Shaping a nanobody against a CENP-V/GFA domain

This site on a CENP-V/GFA domain-containing protein from Dikarya poses a problem of mixed chemistry. Its strands and loops present greasy leucines and phenylalanines alongside charged lysines and glutamates. A binder has to cover the nonpolar surface while leaving each polar group either a partner or access to water.

The target sequence is: MPKGSCLCGDIQYEYTGEPTLTALCHCNACQKWCGATSSSNLLLSRTQFKLVQGTPKTFEMPGDSGKINKRSFCGTCGSSLFGELELLPELIGIKAGTLDNGAADYGKVATEFYTEKRVGFCRAIDGAKQEPKFGN

The starting nanobody (VHH), 119 residues long, is: QVKLQESGGGLVQPGESLTLSCAVSVRLSSLTYMGWYRQAPGKQREMVASIFLGTVIRYLDSVKGRFTVSRDNTKNTVKLQMNSLKPEDTAIYYCNADTIRRGERDEYWGQGTQVTVSS

Modelled complex:
Amino acid sequence: MPKGSCLCGDIQYEYTGEPTLTALCHCNACQKWCGATSSSNLLLSRTQFKLVQGTPKTFEMPGDSGKINKRSFCGTCGSSLFGELELLPELIGIKAGTLDNGAADYGKVATEFYTEKRVGFCRAIDGAKQEPKFGN
Amino acid sequence: QVKLQESGGGLVQPGESLTLSCAVSVRLSSLTYMGWYRQAPGKQREMVASIFLGTVIRYLDSVKGRFTVSRDNTKNTVKLQMNSLKPEDTAIYYCNADTIRRGERDEYWGQGTQVTVSS
Repeated sequence: MPKGSCLCGDIQYEYTGEPTLTALCHCNACQKWCGATSSSNLLLSRTQFKLVQGTPKTFEMPGDSGKINKRSFCGTCGSSLFGELELLPELIGIKAGTLDNGAADYGKVATEFYTEKRVGFCRAIDGAKQEPKFGN
Repeated sequence: QVKLQESGGGLVQPGESLTLSCAVSVRLSSLTYMGWYRQAPGKQREMVASIFLGTVIRYLDSVKGRFTVSRDNTKNTVKLQMNSLKPEDTAIYYCNADTIRRGERDEYWGQGTQVTVSS
């Protein structure tokens, strides 16, 4: 049962089973929110995810579709923990970098989103579906 | 594994409509991506319409408002309604689907169906 937490430990979560999708997202919002070249994500069913300690703060903003993206983060240390898309209300996307005990290395990346925004020094992952934007 | 079979292609006049259908050998809920690509002679294959996780639909900009992708979970079919066809829509149209299993992506293609819009 993989577990995750924010940097300071105030917020803790866990998940079960296999992700629906593993993905990198190169969009500008992910770059800014994660302070990185991309976000690394596991898309889970909400029934697979359990918040076990703490209450994240949230930030809501429309995505390209006009639907709301809700970003949850630790109000103490600022760690970007997970996101929820109004467009896919049954799913939750955890930021893999917040997984504990080496679980951030989940193996294969199935898809890259917003590849048109990929920074020039990053290469496409072989075998991953290359999406210029989100989802098609 | 997953088998995809297209039908509905043909020769039409500009402004006419066609409906493409893709029979899928598995439940559509087991597919992560499903949709339609096309390839005109001498050009790269391009996405025309896509359904991601059953709900997120995206279209090629040049077909928005004219084409509609849909699915019928009962019949295990994916359809592409093509209205107001133009000569530049002439291509082989391919049904496409991806499955994600244990982090592994498997990609499936149909054989293609020809759509020709007379000039």

All structures and binding effects described here are computed, and none has been measured. Residues are numbered sequentially along each chain, without an antibody scheme. Each round makes swaps in the parent, meaning the best design so far. CDR1, CDR2 and CDR3 are the nanobody's binding loops.

1. Could you tell me whether Y59S/I100E improves the binder's predicted affinity? Result: No, predicted affinity drops. In the parent, CDR3 Ile100 rests against target Leu21 and Ala110, while CDR2 Tyr59 has no lasting contact. Glutamate brings a charge to a nonpolar contact, and serine removes an aromatic ring. The variant cannot be placed reliably, however, so there are no new contacts to explain the loss. The starting design remains the parent.

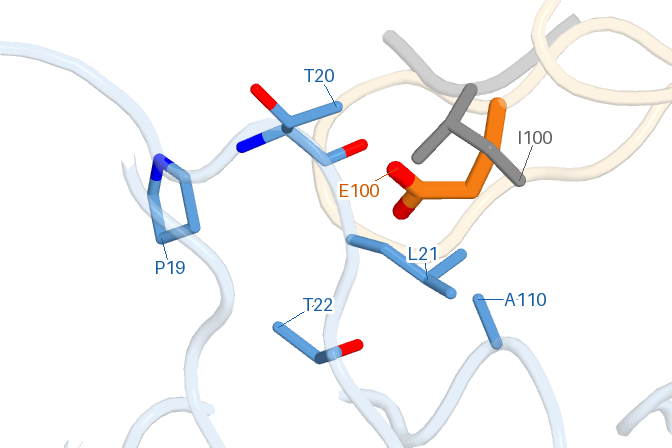
The I100E swap with target Pro19, Thr20, Leu21, Thr22 and Ala110; in close-ups the old side chain is gray, the new one orange and target residues blue. The close-ups each come from a single predicted structure, whose polar contacts are dashed; only those that persist from model to model count as bonds in the text.

2. Is the Y33F/I100E variant expected to bind less or more avidly than the parent? Result: More avidly, by prediction. CDR1 Tyr33 lies against target Lys129 and Glu131, hydrogen bonding to the latter. Phe33 gives up that bond, keeps both neighbors and adds target Thr111 and Phe113. Binder Glu100 retains isoleucine's contacts and forms hydrogen bonds to the side chain and backbone of target Thr22. Elsewhere, binder Thr32 meets target Leu21 and binder Ile57 gains a backbone bond to target Asn136, while binder Phe52 leaves target Gly135. Glutamate plausibly suits its spot by combining a nonpolar stem with a polar tip, but round 1 shows that it does not guarantee a gain. Both swaps carry forward.

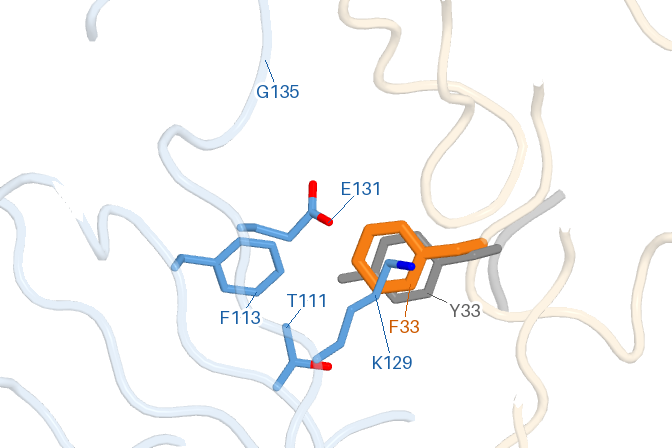
The Y33F swap with target Thr111, Phe113, Lys129, Glu131 and Gly135.

3. Does I57H/R105Y improve modelled binding, or is it a liability? Result: It is a large predicted liability. In the parent, CDR3 Arg105 lies along target Ala110 and Lys129 and hydrogen bonds to the backbone of target Gly127, while CDR2 Ile57 bonds through its backbone to target Asn136. The variant has no dependable pose. A rigid tyrosine may be unable to copy arginine's flexible reach, though the histidine could also be responsible. The parent stays.

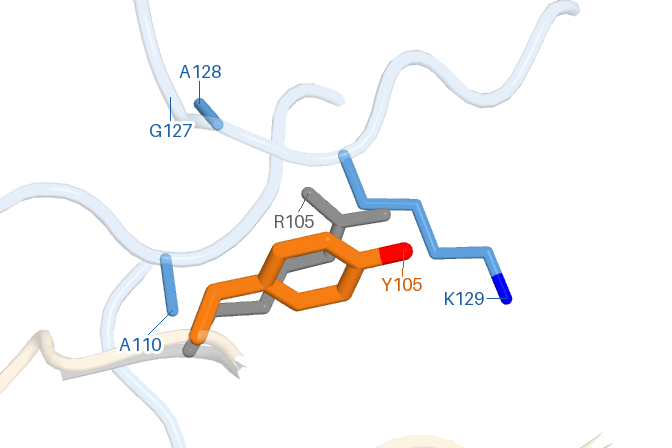
The R105Y swap with target Ala110, Gly127, Ala128 and Lys129.

4. How would you characterize the computed outcome of I57T/E104I? Result: Improved predicted binding. Binder Thr57 keeps isoleucine's backbone bond to target Asn136, a link that uses no side-chain atoms. In CDR3, Glu104 packs and forms a salt bridge with target Lys108, whereas Ile104 only grazes it. Exposed salt bridges often contribute little, which may make the loss affordable, but the contacts do not explain the gain. Both swaps are kept.

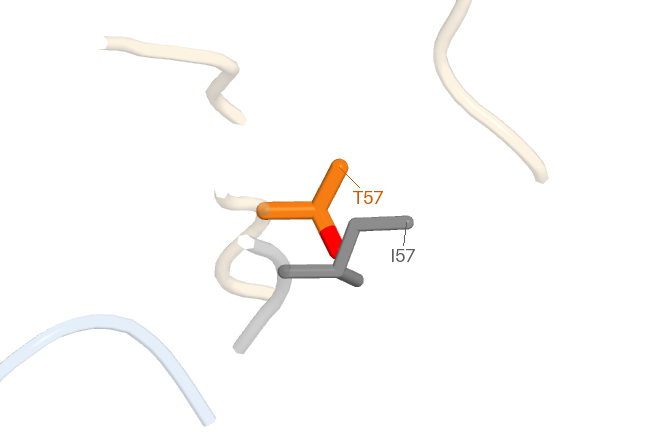
The I57T swap, with no target residue near enough to be drawn.

5. Frankly, is T55I/D106Y bad news for predicted binding? Result: No, good news: predicted binding rises. CDR2 Thr55 hardly reaches target Leu88, while Ile55 settles against it, and binder Val56 gives up its own contact there. A larger, nonpolar side chain is plausibly a better match for this loop leucine. Binder position 106 has no persistent target contact as aspartate or tyrosine, but its neighbor Arg105 now also touches target Ala128, so an indirect contribution is possible. Both swaps join the parent.

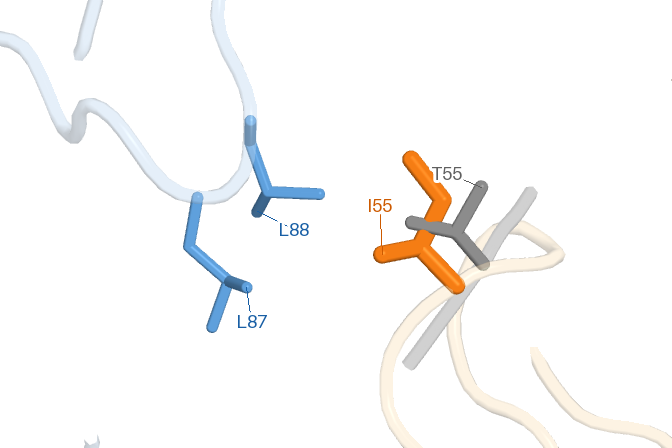
The T55I swap with target Leu87 and Leu88.

6. What does F33L/I55L do to the modelled strength of the complex? Result: It weakens the predicted complex greatly. The parent's Phe33 spans target Thr111, Phe113, Lys129 and Glu131, and its Ile55 covers target Leu88. No trustworthy arrangement emerges for the variant. Both swaps preserve nonpolar character, so shape is the likely issue: leucine lacks the broad, flat ring of phenylalanine and branches differently from isoleucine. Neither swap is kept.

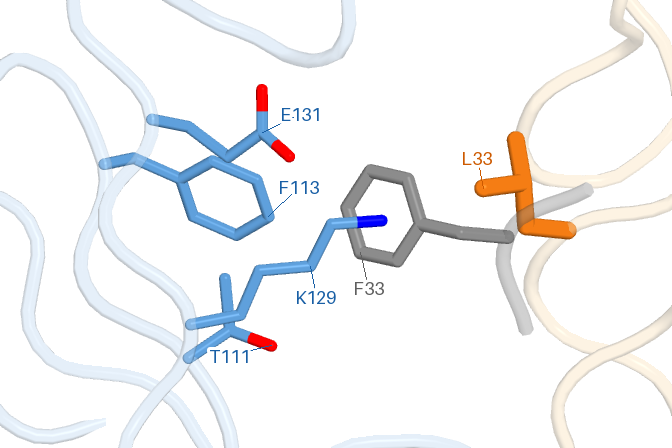
The F33L swap with target Thr111, Phe113, Lys129 and Glu131.

7. Could you tell me whether N96Y/R105M improves predicted affinity? Result: No, predicted affinity drops sharply. Binder Met105 keeps arginine's contacts with target Ala110 and Lys129 but loses Ala128 and the bond to Gly127. Binder Asn96 brushes target Lys129, whereas Tyr96 finds no steady partner. Binder Phe33 also slips off target Thr111 and Phe113, although new contacts appear, including binder Leu53 with target Leu91. Removing a positive charge near a lysine looks attractive, but any relief seems outweighed. The parent stands.

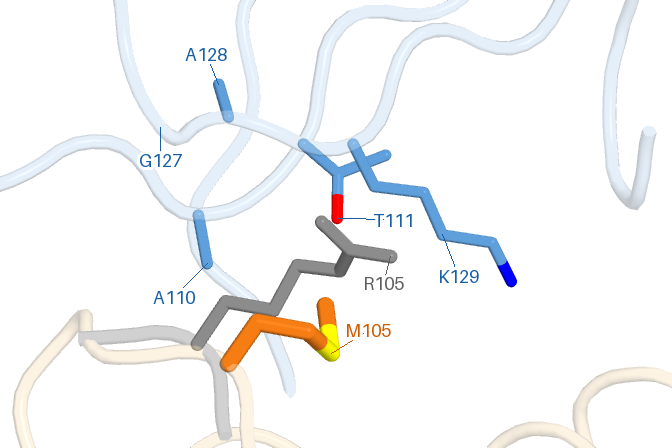
The R105M swap with target Ala110, Thr111, Gly127, Ala128 and Lys129.

8. Is the F52I/R105F variant expected to bind less or more avidly than the parent? Result: Far less avidly, by prediction. In the parent, CDR2 Phe52 sits among target Leu21, Phe113 and Phe134, and Arg105 bonds to target Gly127. Phenylalanine's side chain cannot donate that bond, and isoleucine moves bulk close to the binder's backbone. Either might hurt, but the variant's placement is too uncertain to tell. Both swaps are dropped.

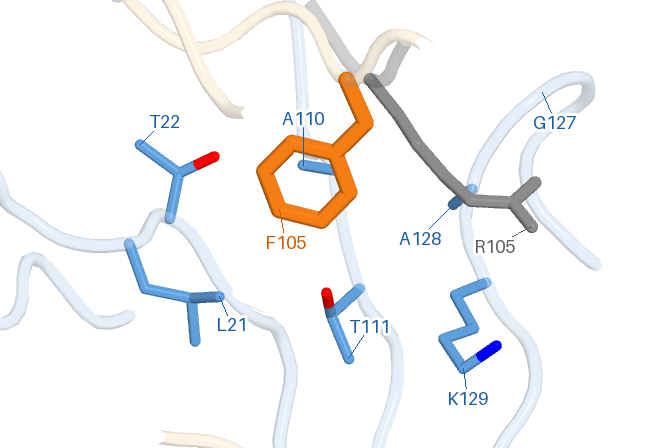
The R105F swap, laid onto the parent's pose, with target residues including Ala110, Gly127, Ala128 and Lys129.

9. Does V56I/R105E improve modelled binding, or is it a liability? Result: It is a severe predicted liability. The parent's Val56 nestles against target Leu87 and Phe134, and isoleucine adds bulk there. Glutamate at binder position 105 might seem a natural partner for target Lys129, yet it is shorter than arginine and cannot donate a hydrogen bond to the target's Gly127 backbone. With no reliable pose for the variant, these explanations remain inferences. The parent is unchanged.

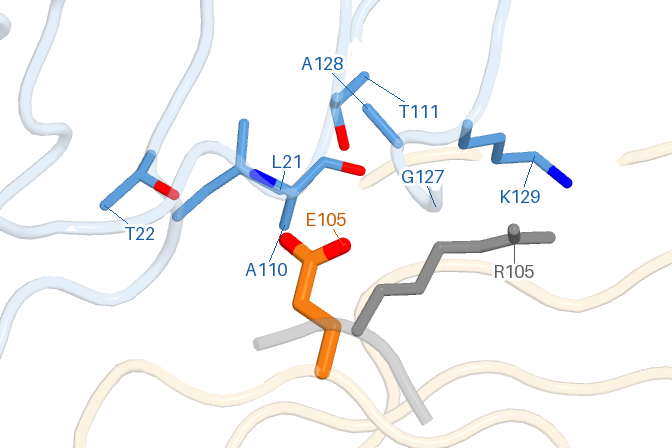
The R105E swap, laid onto the parent's pose, with target residues including Ala110, Gly127, Ala128 and Lys129.

10. How would you characterize the computed outcome of T32I/G103L? Result: Impaired predicted binding. Binder Ile32 touches target Leu21, as threonine does. Binder Gly103 only skims the target, whereas Leu103 presses against target Thr22, Tyr106, Gly107 and Lys108. The binder shifts, gaining contacts through CDR2 while its Phe33 loses target Thr111, Phe113 and Lys129. The added bulk may act as a wedge, making new contacts at the expense of better ones. Neither swap carries forward.

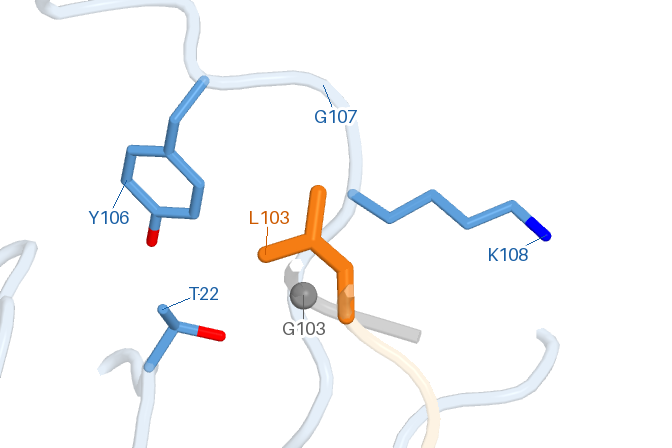
The G103L swap with target Thr22, Tyr106, Gly107 and Lys108.

11. Frankly, is F52L/Y59S bad news for predicted binding? Result: No, predicted binding rises. Binder Leu52 keeps phenylalanine's contacts with target Phe113 and Phe134 but releases Leu21. Binder Ser59, like tyrosine, scarcely meets target Asn136, and binder Arg58 loses target Pro132. Leucine appears sufficient for this aromatic patch, although the contacts do not account for the gain. Y59S also belongs to the losing pair in round 1, so its own effect is unclear. Both swaps are kept.

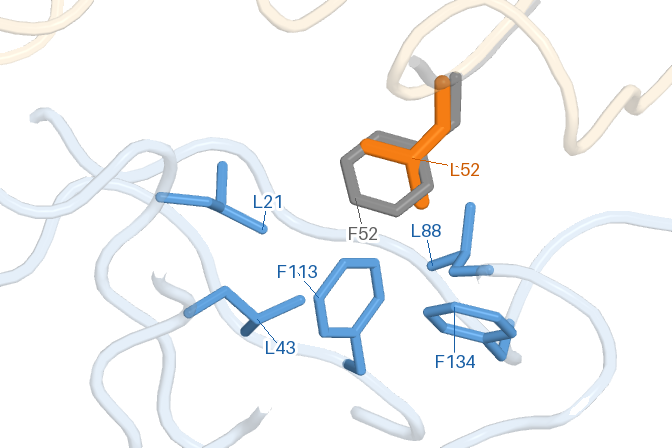
The F52L swap with target Leu21, Leu43, Leu88, Phe113 and Phe134.

12. What does S59F/D98M do to the modelled strength of the complex? Result: It weakens the predicted complex. CDR3 Asp98 forms a salt bridge with target Lys129, while neutral Met98 merely leans on it. Binder Arg105 no longer holds its like charge near that lysine, and binder position 59 still just brushes target Asn136. The lost charge pair is the likeliest cause, though it is not tested alone. The parent stays.

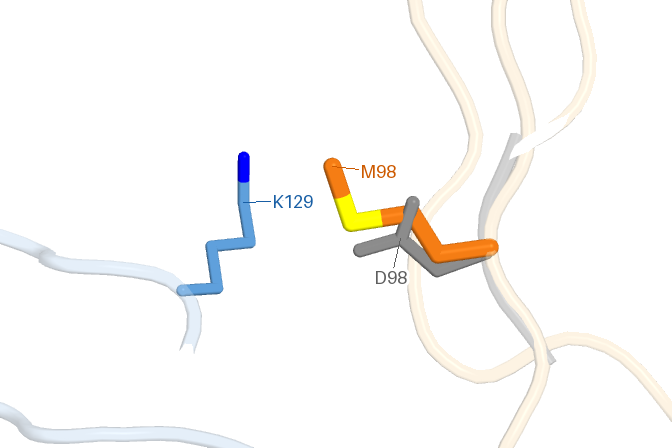
The D98M swap with target Lys129.

13. Could you tell me whether R102K/R105L improves predicted affinity? Result: No, predicted affinity falls. Binder Arg102 has only a glancing contact with target Glu18, while Lys102 bonds to it through the binder's backbone. Binder Ile55 also gains target Leu87. Binder Leu105, however, keeps only target Ala110 and Lys129, losing Ala128 and the Gly127 bond just as methionine does in round 7. This suggests that nonpolar contact replaces only part of what arginine supplies. Both swaps are dropped.

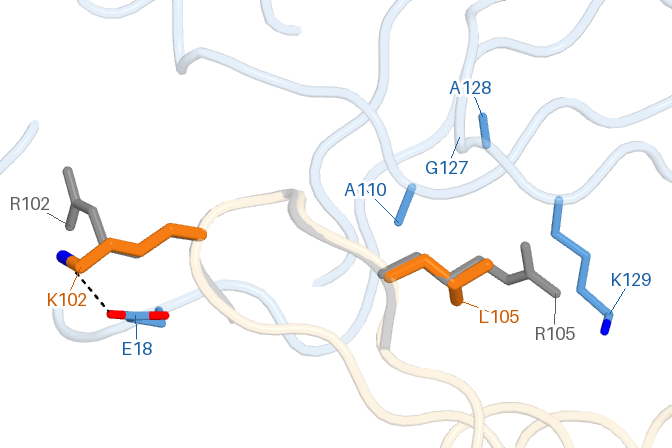
The R102K/R105L swaps with target Glu18, Ala110, Gly127, Ala128 and Lys129.

14. Is the T32P/R101T variant expected to bind less or more avidly than the parent? Result: Much less avidly, by prediction. Binder Pro32 preserves threonine's contact with target Leu21, and Thr101 loses only arginine's faint touch on target Glu18. Farther away, binder Thr57 loses its bond to target Asn136 and binder Arg105 leaves target Ala110, despite new packing by binder Leu53 and Asp98. Proline's constrained backbone may alter how the loops sit, but the CDR3 swap could do so too. The parent stands.

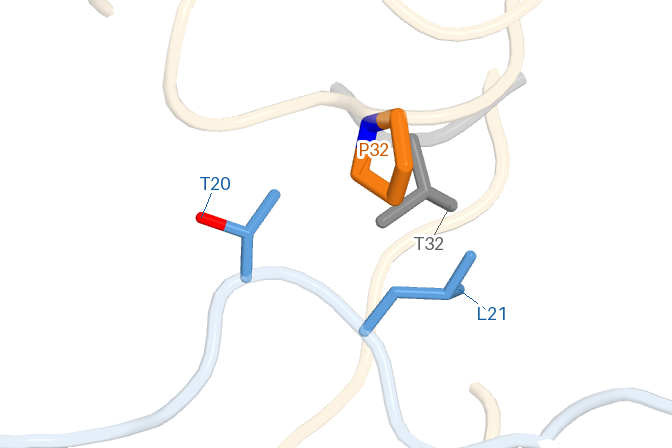
The T32P swap with target Thr20 and Leu21.

15. Does F33L/R105P improve modelled binding, or is it a liability? Result: It is a major predicted liability. Leucine removes the binder ring that covers target Thr111, Phe113, Lys129 and Glu131. Proline removes the side chain that reaches target Gly127 and may also kink CDR3. The variant cannot be positioned with confidence, and the two effects cannot be separated. Neither swap is kept.

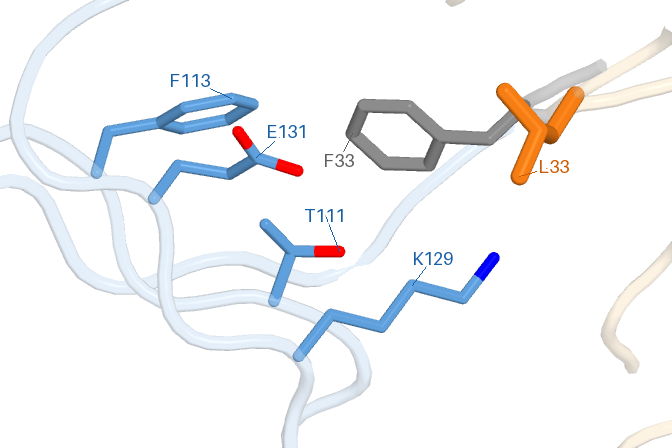
The F33L swap beside target Thr111, Phe113, Lys129 and Glu131.

16. How would you characterize the computed outcome of I55V/G103K? Result: Impaired predicted binding. Binder Val55 keeps isoleucine's contact with target Leu88 and adds Leu87. In this parent, Gly103 makes a backbone-to-backbone hydrogen bond with target Ala110. Lys103 trades it for a salt bridge to target Glu18 and contacts with target Pro19, Thr22 and Tyr106, while binder Ile104 loses target Lys108. As in round 10, a large side chain here may stop the loop from lying close. The parent is retained.

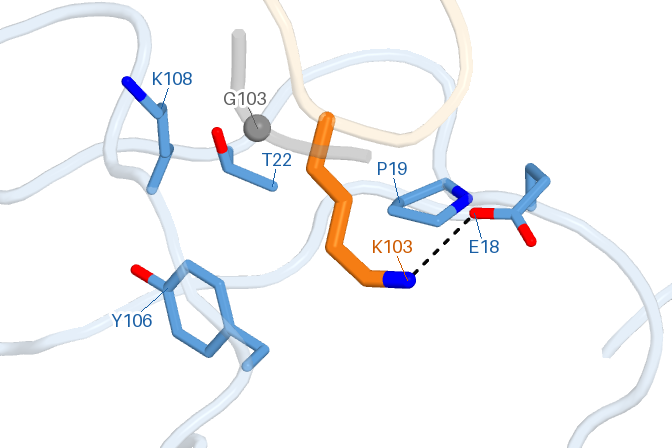
The G103K swap with target Glu18, Pro19, Thr22, Tyr106 and Lys108.

The best design overall comes from round 11 and carries Y33F/F52L/T55I/I57T/Y59S/I100E/E104I/D106Y. Its predicted binding is far better than that of the start, and its interface is modelled with confidence.

Its sequence is: QVKLQESGGGLVQPGESLTLSCAVSVRLSSLTFMGWYRQAPGKQREMVASILLGIVTRSLDSVKGRFTVSRDNTKNTVKLQMNSLKPEDTAIYYCNADTERRGIRYEYWGQGTQVTVSS

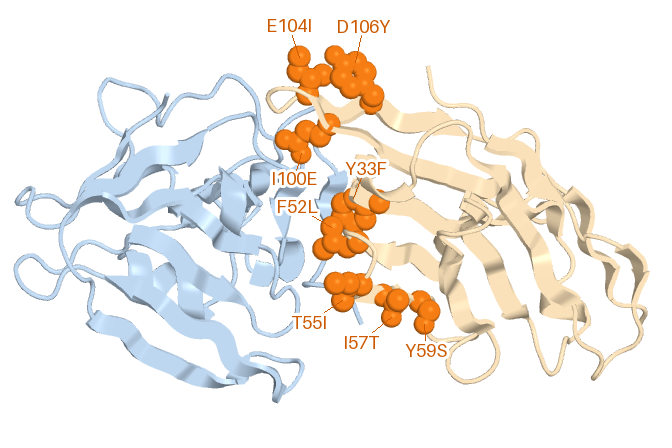
The whole final complex, with the target pale blue, the binder pale orange and side chains that differ from the start as orange spheres.

What does this target want from a binder? Because swaps come in pairs, single-position preferences are inferred. The predictions favor phenylalanine at binder position 33, across the target's strands, and nonpolar Leu52, Ile55 and Val56 in CDR2, covering target Leu87, Leu88, Phe113 and Phe134. Beside these, binder Thr32 touches target Leu21, binder Arg58 pairs with target Glu131, and binder Thr57 and framework Lys64 bond to the backbone of target Asn136.

In CDR3, the predictions favor precise polar contacts: Asp98 for target Lys129, Glu100 for target Thr22, tiny Gly103 for the backbone of target Ala110, and Arg105 for the backbone of target Gly127. Every tested variant lacking that arginine fares worse, despite its like charge near target Lys129. In the pairs tried, the predictions also disfavor leucine at binder position 33, bulk at 103, loss of the acid at 98 and proline at 32. They tend to favor preserving these anchors over adding contacts that displace them.